Student: A tryptophan sits on a strand of our target, a PilZ domain-containing protein from Alphaproteobacteria. How does the nanobody meet it?

The target is: MRKIDTNKANYVGLDQRLSPRSDVYCRLPFVLPDGRQEMCTCVNISADGLLMRYERGLEPGDLVIFRMPIVGRITAKVIWSLGGKTGVQFDRMIGVEDYLPMIRAMGARGDLN

The starting nanobody is: EVQLVESGGGLVQPGGSLTLSCAASGFTISNYMVAWYRQAPGKKRELVAGVIDRDEGDYMDSVKGRFTISRDNAKNSVYLQMNSLRAEDTAVYYCAASLGVTMSGNYWGQGTLVTVSS

The predicted pose of the binder on its target:
């Protein structure tokens, strides 16, 4: 009889079709490499990173810190920046149990309901 | 089997034009962010153009107005139209597709060489 270990799955190890980006439209506070606090617009997010609009350029390799709903502070590395859009990779995967509540909270923040 | 296959590279005179193509097989490109990267000899790979969060193209400054990225979902393909080519555009060009916003775990093509020379 095969036992099911509940902790063997991760977002990267799941079917890639099951780890899609979530469309959000949410203003997020974040901390620049020089320590200044700023606001960006998060337009897309996954368990391993987010896409944001931020009017000033960031360089690949830069480290920034987001204050996320549910998850709290999370460090991310800038992977690419193009035309005022920036993709960042979190320093950890957001677990399944936190991801959905986070997305709901980000949606509520972006909605006028 | 998942593949991205670039084509259309070659030798062209300065001021000339080329169209690069990237055909996807084994997956549907329409669900992905798509991008073109390039790598010149001795330099780091750089992001040139992408269709990131809408069907509009975004571009690095040095190619804006000269290059156009497009996606044809019916043909499961991505294109890069390159006009007014300069010697500095000489590089191997790579097509990439990603579900994740970080481009981690992306599918990459093998590259197609573009040489701009007299």
């Amino acid at each position: 009889m095969r036992k099911i270990d509940t902790n063997k799955a991760n977002y990267v190890g799941l079917d890639q079709r099951l780890s899609p980006r979530s469309d959000v439209y949410c203003r997020l506070p974040f901390v620049l490499p020089d320590g200044r606090q700023e606001m960006c617009t998060c337009v897309n997010i996954s368990a391993d990173g987010l896409l944001m609009r931020y009017e000033r350029g960031l360089e690949p390799g830069d480290l920034v810190i987001f204050r996320m709903p549910i998850v709290g502070r999370i460090t991310a590395k800038v992977i690419w920046s193009l035309g005022g859009k920036t993709g960042v990779q979190f320093d950890r995967m957001i677990g399944v149990e936190d991801y959905l509540p986070m997305i709901r909270a980000m949606g509520a923040r972006g909605d006028l309901n | 089997e998942v593949q991205l296959v670039e084509s259309g590279g070659g030798l062209v005179q300065p001021g000339g034009s080329l169209t690069l193509s990237c055909a996807a097989s084994g997956f549907t490109i329409s669900n992905y962010m798509v991008a073109w990267y390039r790598q010149a000899p001795g330099k780091k790979r750089e992001l040139v153009a992408g269709v990131i969060d809408r069907d509009e193209g975004d571009y690095m400054d040095s190619v804006k107005g000269r290059f156009t990225i497009s996606r044809d979902n019916a043909k499961n393909s991505v294109y890069l139209q390159m006009n007014s080519l300069r010697a500095e555009d000489t590089a191997v060009y790579y097509c990439a597709a990603s579900l994740g916003v970080t481009m981690s775990g992306n599918y990459w093509g093998q590259g197609t060489l573009v040489t701009v020379s007299s």

Tutor: Every structure and binding effect here is computed, not measured. Numbering runs sequentially along each chain, without an antibody scheme, making your tryptophan Trp80. Binder Leu47, Ile52 and Met103 pack against it, and binder Val101 makes a backbone hydrogen bond to it. Each design edits the template, meaning the best nanobody so far.

Student: Is binding worse or better with isoleucine 52 to methionine and arginine 54 to aspartate?

Tutor: Worse, by prediction. In CDR2, Ile52 packs against target Leu51, Trp80 and Leu82, while Arg54 lies near the like-charged target Arg53. Reversing that charge sounds helpful, but no reliable pose emerges to show which edit does the harm.

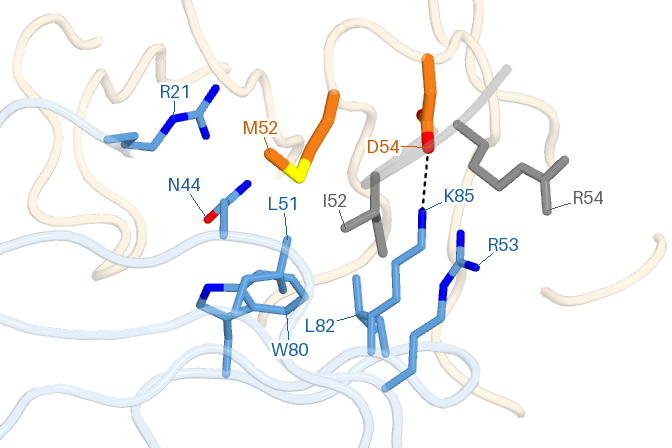
Isoleucine 52 to methionine and arginine 54 to aspartate near target Arg53 and Trp80, with old side chains gray, new ones orange and target residues blue. Only one of the repeated predictions is pictured each time, with dashes for its possible hydrogen bonds; the description keeps to bonds found in a majority of the models.

Student: Do asparagine 31 to glutamine and tyrosine 59 to serine make a tighter or looser binder?

Tutor: Looser, as modelled. Asn31 in CDR1 has a backbone hydrogen bond to target Arg21, and Tyr59 in CDR2 grazes target Leu82 and Gly83. The new pose is uncertain, and these contacts don't explain the loss.

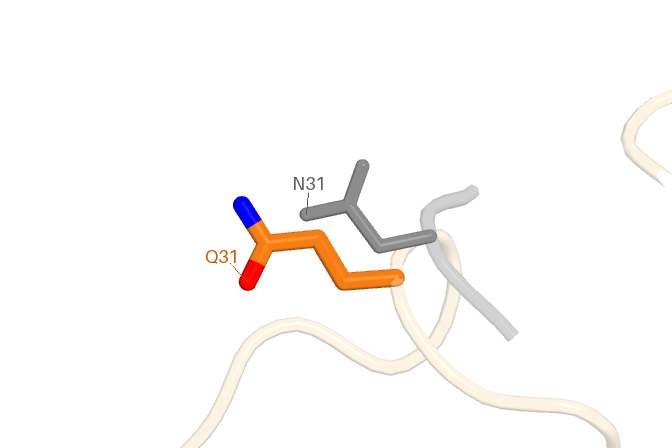
Asparagine 31 to glutamine, with no target residue close enough to draw.

Student: Is affinity likely to rise or fall with leucine 99 to arginine and valine 101 to isoleucine?

Tutor: Likely neither; predicted affinity holds, and the template stays. In CDR3, position 99 trades its backbone hydrogen bond to target Arg21 for packing against Arg17. As the pose shifts, Ile101 keeps most of valine's contacts, gaining target Ile45 and losing Leu51. A slightly larger branched side chain seems tolerable there.

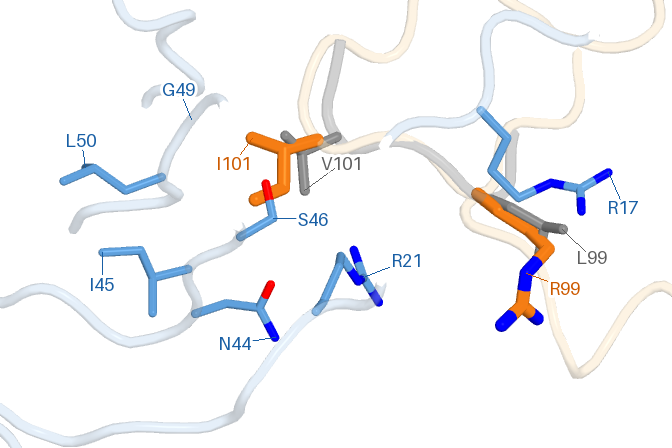
Leucine 99 to arginine and valine 101 to isoleucine near target Arg17 and Ile45, with the old binder laid onto the new pose.

Student: Would you expect isoleucine 52 to tyrosine to destabilise the complex?

Tutor: Yes, it is predicted to. Isoleucine rests on the nonpolar patch of target Leu51, Trp80 and Leu82, whereas the tyrosine design cannot be placed with confidence. Either the ring's bulk or its polar hydroxyl could be responsible.

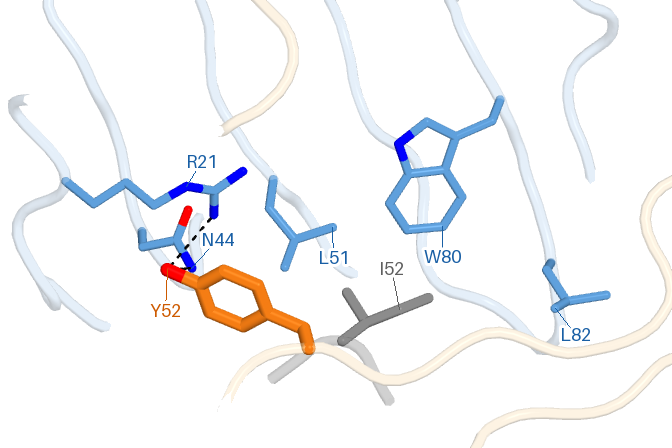
Isoleucine 52 to tyrosine beside target Leu51, Trp80 and Leu82.

Student: Would methionine 33 to tryptophan and aspartate 58 to phenylalanine strengthen the grip?

Tutor: No, the modelled grip weakens. Met33 in CDR1 lies against target Arg21, and Asp58 in CDR2 touches target Leu82 and forms a salt bridge with Lys85. Phenylalanine cannot make that bridge, and tryptophan may crowd the arginine, though there is no dependable pose to check.

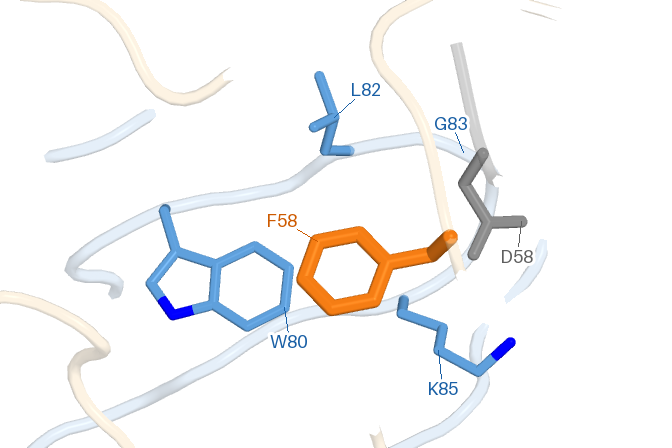
Aspartate 58 to phenylalanine near target Leu82 and Lys85.

Student: Is binding better after tyrosine 59 to lysine and valine 101 to tyrosine, or not?

Tutor: It's predicted to be worse. Tyr59 only brushes the target, but Val101 nestles among target Arg21, Asn44, Gly49, Leu50 and Leu51. A tyrosine may be too large for that pocket, although the new arrangement is unresolved.

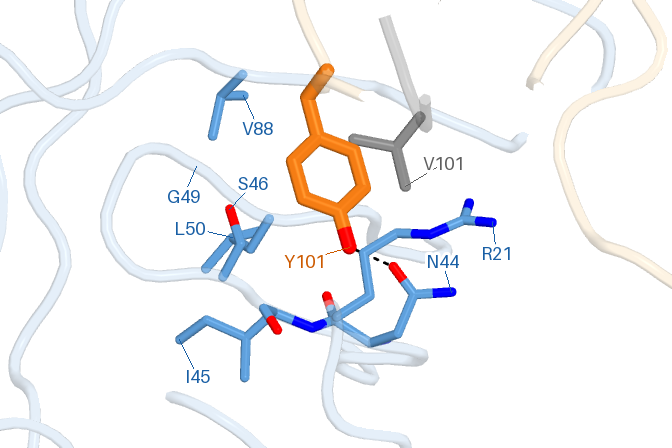
Valine 101 to tyrosine among target Arg21, Asn44, Gly49 and Leu50.

Student: Relative to the template, is a design with asparagine 31 to tryptophan and serine 104 to tyrosine tighter or looser?

Tutor: Looser, the prediction says. Asn31 bonds to target Arg21 through the backbone, and Ser104 in CDR3 just reaches target Gln89. Both edits put large rings at lightly engaged positions, but without a trustworthy pose the cause stays open.

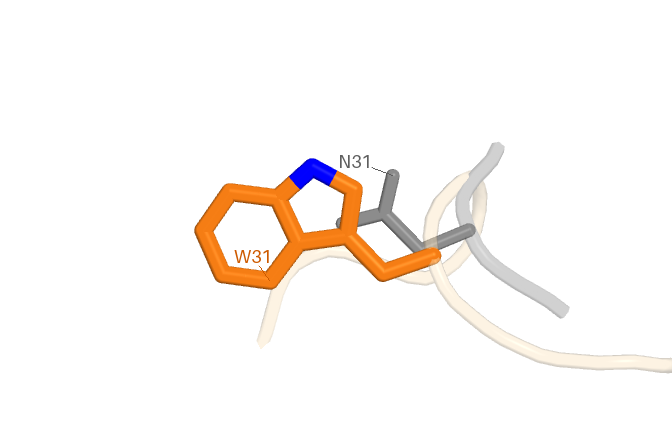
Asparagine 31 to tryptophan, with no target residue within drawing distance.

Student: Would a design with valine 101 to aspartate and tyrosine 107 to serine gain or lose affinity?

Tutor: It is expected to lose a great deal, and it finds no convincing pose. Tyr107 in CDR3 has no steady target contact, whereas Val101 fills the pocket by target Leu50 and Leu51. Burying a charge there is plausibly costly, since aspartate must shed its water, though losing Tyr107 could also disturb the loop.

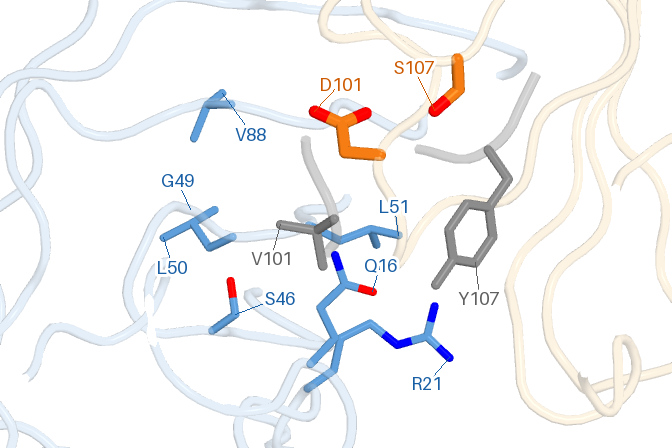
Valine 101 to aspartate and tyrosine 107 to serine, laid onto the earlier pose, with target Arg21, Leu50 and Leu51.

Student: Would threonine 102 to leucine and methionine 103 to leucine destabilise the complex?

Tutor: No, the modelled complex is stabilised, and this becomes the template. In CDR3, Thr102 packs only against target Gln89. In a shifted pose, Leu102 also reaches target Ile79 and Val88 and makes a backbone hydrogen bond to Trp80. Leu103 keeps methionine's contact with Trp80. Broader nonpolar packing probably helps, but the credit belongs to the pair.

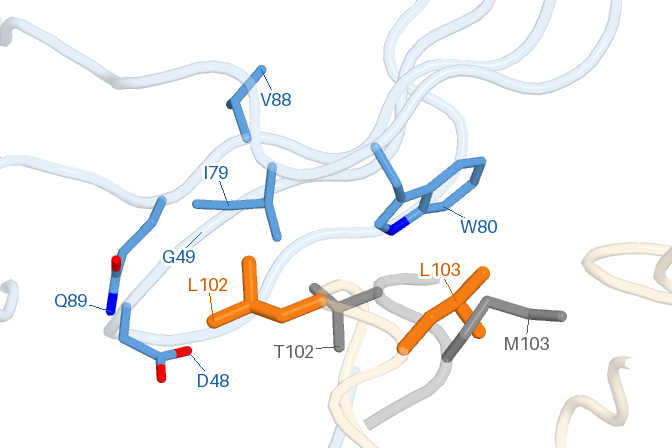
Threonine 102 to leucine and methionine 103 to leucine by target Ile79, Trp80, Val88 and Gln89.

Student: Would aspartate 58 to glutamate and leucine 99 to valine tighten the hold on the target?

Tutor: No, the predicted hold weakens and the pose becomes doubtful. Asp58 pairs with target Lys85, and Leu99 has its backbone hydrogen bond to target Arg21. Glutamate keeps the charge but adds length, while valine branches next to the backbone, so either might upset the local geometry.

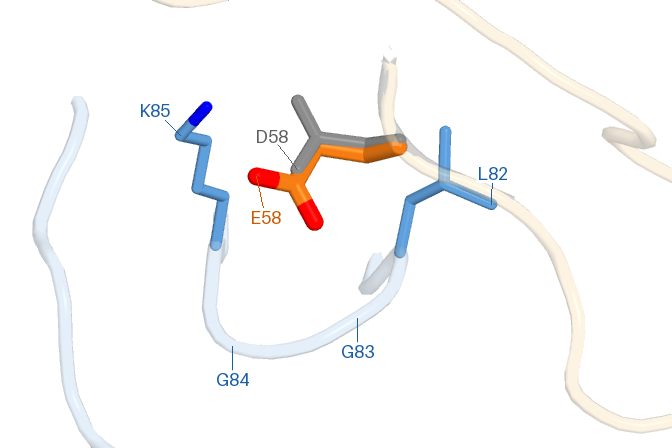
Aspartate 58 to glutamate, laid onto the earlier pose, near target Leu82 and Lys85.

Student: Is binding better after glycine 100 to serine?

Tutor: Better, yes, as computed, so Ser100 joins the template. Neither residue at this CDR3 position touches the target steadily, and the shifted pose even loses the hydrogen bond between binder Leu102 and target Trp80. The contacts don't explain the gain; perhaps serine makes the loop less floppy.

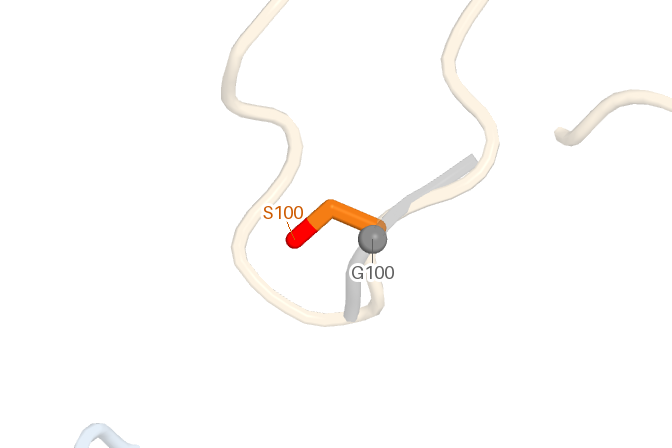
Glycine 100 to serine, with no target residue near enough to show.

Student: Is binding worse or better with asparagine 31 to alanine and valine 101 to serine?

Tutor: Worse, in the prediction. Asn31 now only skims target Arg21, and alanine has no steady contact. Ser101 keeps the backbone bond to target Trp80 and gains a hydrogen bond to Asn44, but gives up valine's packing against Asn44, Gly49, Leu50 and Leu51. The polar bond apparently cannot repay an underfilled pocket.

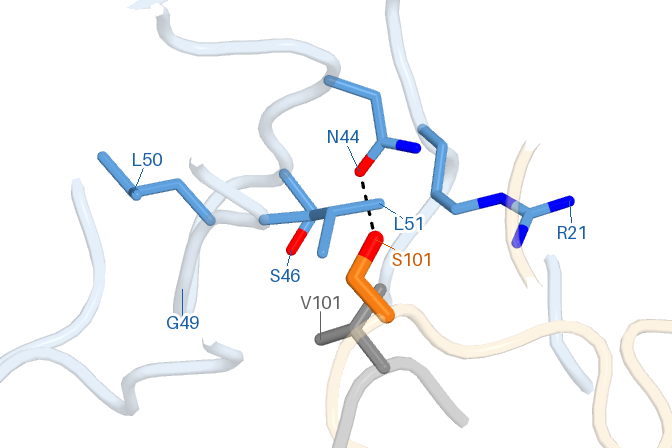
Valine 101 to serine among target Asn44, Gly49, Leu50 and Leu51.

Student: Do asparagine 31 to glutamate and leucine 103 to tyrosine give tighter or looser binding?

Tutor: Far looser, as modelled, with no settled pose. Asn31 hardly meets target Arg21, while Leu103 sits directly against target Trp80. Tyrosine may fit poorly against that ring, but the new charge at 31 could contribute too.

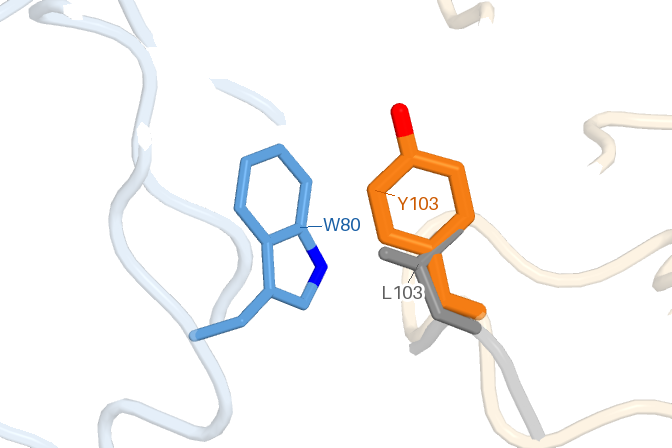
Leucine 103 to tyrosine beside target Trp80.

Student: Is affinity likely to be gained or lost with isoleucine 52 to phenylalanine and arginine 54 to tyrosine?

Tutor: Gained, by prediction, and both edits enter the template. Ile52 touches target Leu51 and Trp80; after a pose shift, Phe52 spans Trp80, Leu82 and Lys85. Arg54 has no steady contact by now, and Tyr54 only grazes target Arg53. Binder Asp53 loses its packing against target Lys85, as does binder Leu102 against Val88. A nonpolar ring may suit this patch, and removing a positive charge near Arg53 may also help.

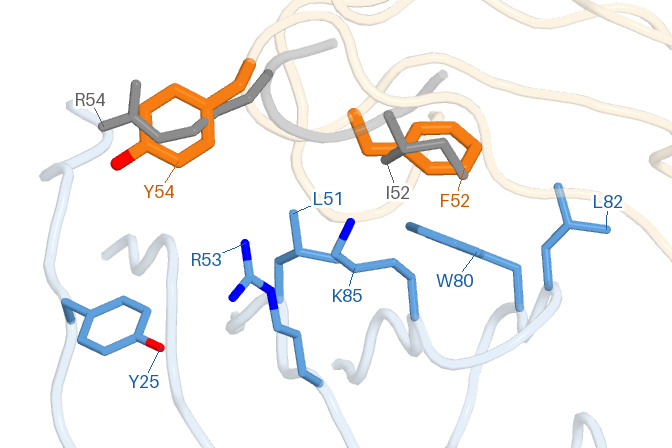
Isoleucine 52 to phenylalanine and arginine 54 to tyrosine near target Arg53, Trp80, Leu82 and Lys85.

Student: Would you expect serine 100 to aspartate and valine 101 to phenylalanine to destabilise the complex?

Tutor: Yes, severely, according to the prediction. Asp100 loses serine's faint touch on target Arg21. Phe101 keeps valine's contacts and adds target Ile45 and Ser46, but the pose moves: binder Phe52 leaves target Lys85, while binder Leu102 regains Val88. More contact need not mean better fit. The ring may pry the interface out of position, or the aspartate may be unfavorable.

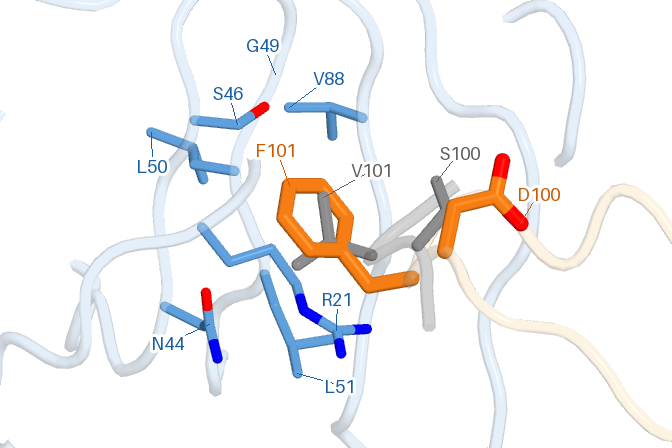
Serine 100 to aspartate and valine 101 to phenylalanine near target Arg21, Asn44 and Ser46.

Student: Would glycine 26 to tyrosine and phenylalanine 52 to threonine strengthen the grip?

Tutor: No, the computed grip is far weaker, and no credible pose appears. Gly26 in CDR1 makes no steady contact, whereas Phe52 covers target Trp80, Leu82 and Lys85. Small, polar threonine probably cannot replace that surface, although replacing glycine might also strain CDR1.

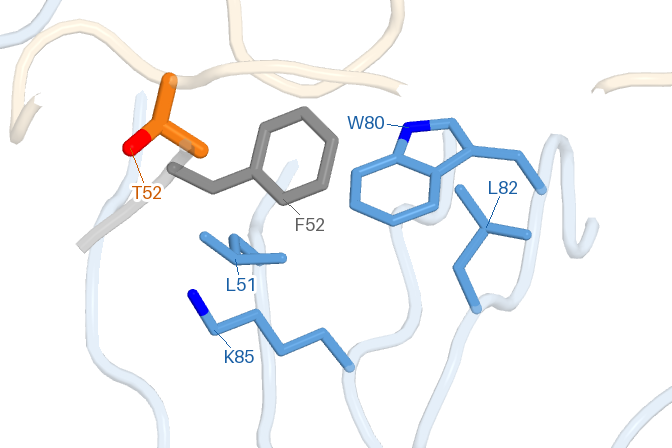
Phenylalanine 52 to threonine by target Trp80, Leu82 and Lys85.

Student: Is binding better after phenylalanine 52 to tyrosine and aspartate 53 to asparagine, or not?

Tutor: It's predicted to be much worse. The pose shifts, and Tyr52 packs against target Leu51 instead of Trp80, Leu82 and Lys85. Asn53 loses aspartate's packing against target Val43 and its salt bridge with Arg53, merely brushing Asp23. Binder Asp55 gains a bridge to target Lys85, but binder Tyr59 loses a backbone bond to Gly83, and Val101 loses touch with Arg21. Tyrosine at 52 also fares poorly on its own, suggesting an unwelcome hydroxyl; the lost charge may add to that.

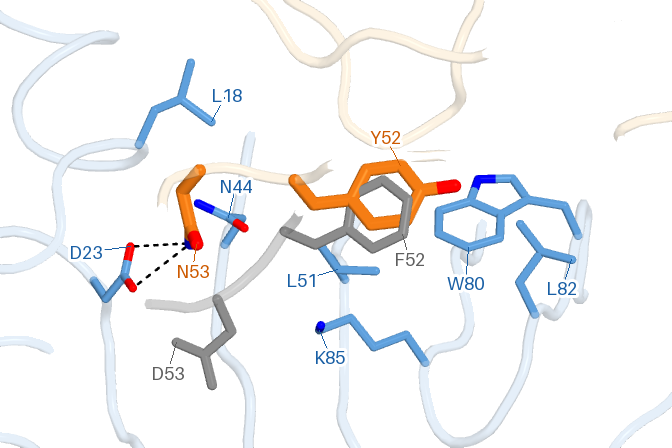
Phenylalanine 52 to tyrosine and aspartate 53 to asparagine near target Asp23, Leu51 and Trp80.

Student: Is binding worse or better with aspartate 58 to serine and leucine 99 to asparagine?

Tutor: Better, as modelled, and both edits are kept. Ser58 still touches target Leu82 and replaces the salt bridge to Lys85 with a hydrogen bond. Asn99 preserves the backbone bond to target Arg21, and binder Leu102 recovers its packing against target Val88. A charge at 58 thus seems dispensable, though neither edit can claim the gain alone.

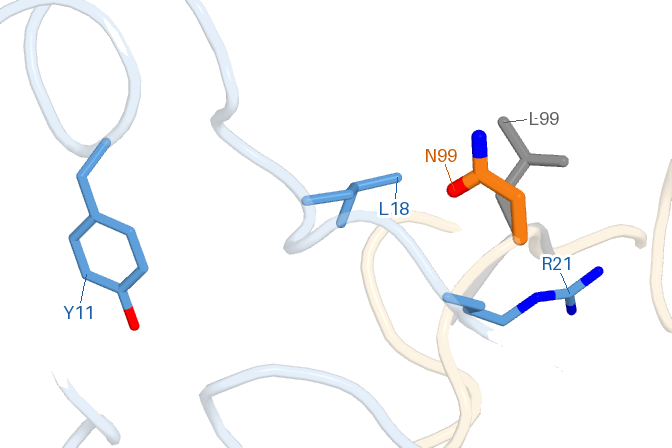
Leucine 99 to asparagine near target Tyr11, Leu18 and Arg21.

Student: Which design is best overall?

Tutor: That last one: EVQLVESGGGLVQPGGSLTLSCAASGFTISNYMVAWYRQAPGKKRELVAGVFDYDEGSYMDSVKGRFTISRDNAKNSVYLQMNSLRAEDTAVYYCAASNSVLLSGNYWGQGTLVTVSS

It carries Phe52, Tyr54, Ser58, Asn99, Ser100, Leu102 and Leu103. It is predicted to bind far better than the starting nanobody, with a confidently modelled interface.

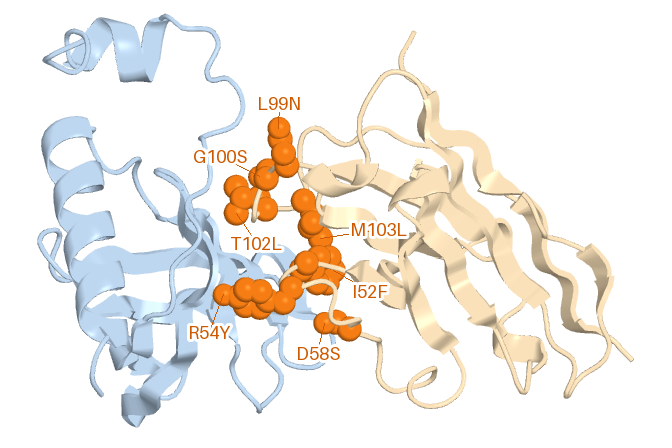
The final complex, with the target pale blue, the binder pale orange and side chains that differ from the start as orange spheres.

Student: So what does this target want from a binder?

Tutor: The predictions favor nonpolar cover for target Trp80, supplied by binder Leu47, Phe52 and Leu103, with Leu102 against target Val88 and Gln89. At binder 101 they favor a compact, branched, nonpolar side chain, valine or possibly isoleucine, alongside the backbone bond to Trp80.

Around that core they favor polar partners for the target's positive charges. Binder Asp53 and Glu56 form salt bridges with target Arg53 and Lys85, and binder Ser58 hydrogen-bonds to Lys85. Target Arg21 takes packing from binder Met33 and a backbone bond from Asn99. Serine is preferred to glycine at binder 100, for reasons the contacts leave open.

They disfavor tyrosine at 52. Less certainly, because these edits come in pairs, they also disfavor methionine or threonine at 52, losing the acid at 53, tyrosine at 103, and aromatic, charged or small polar residues at 101.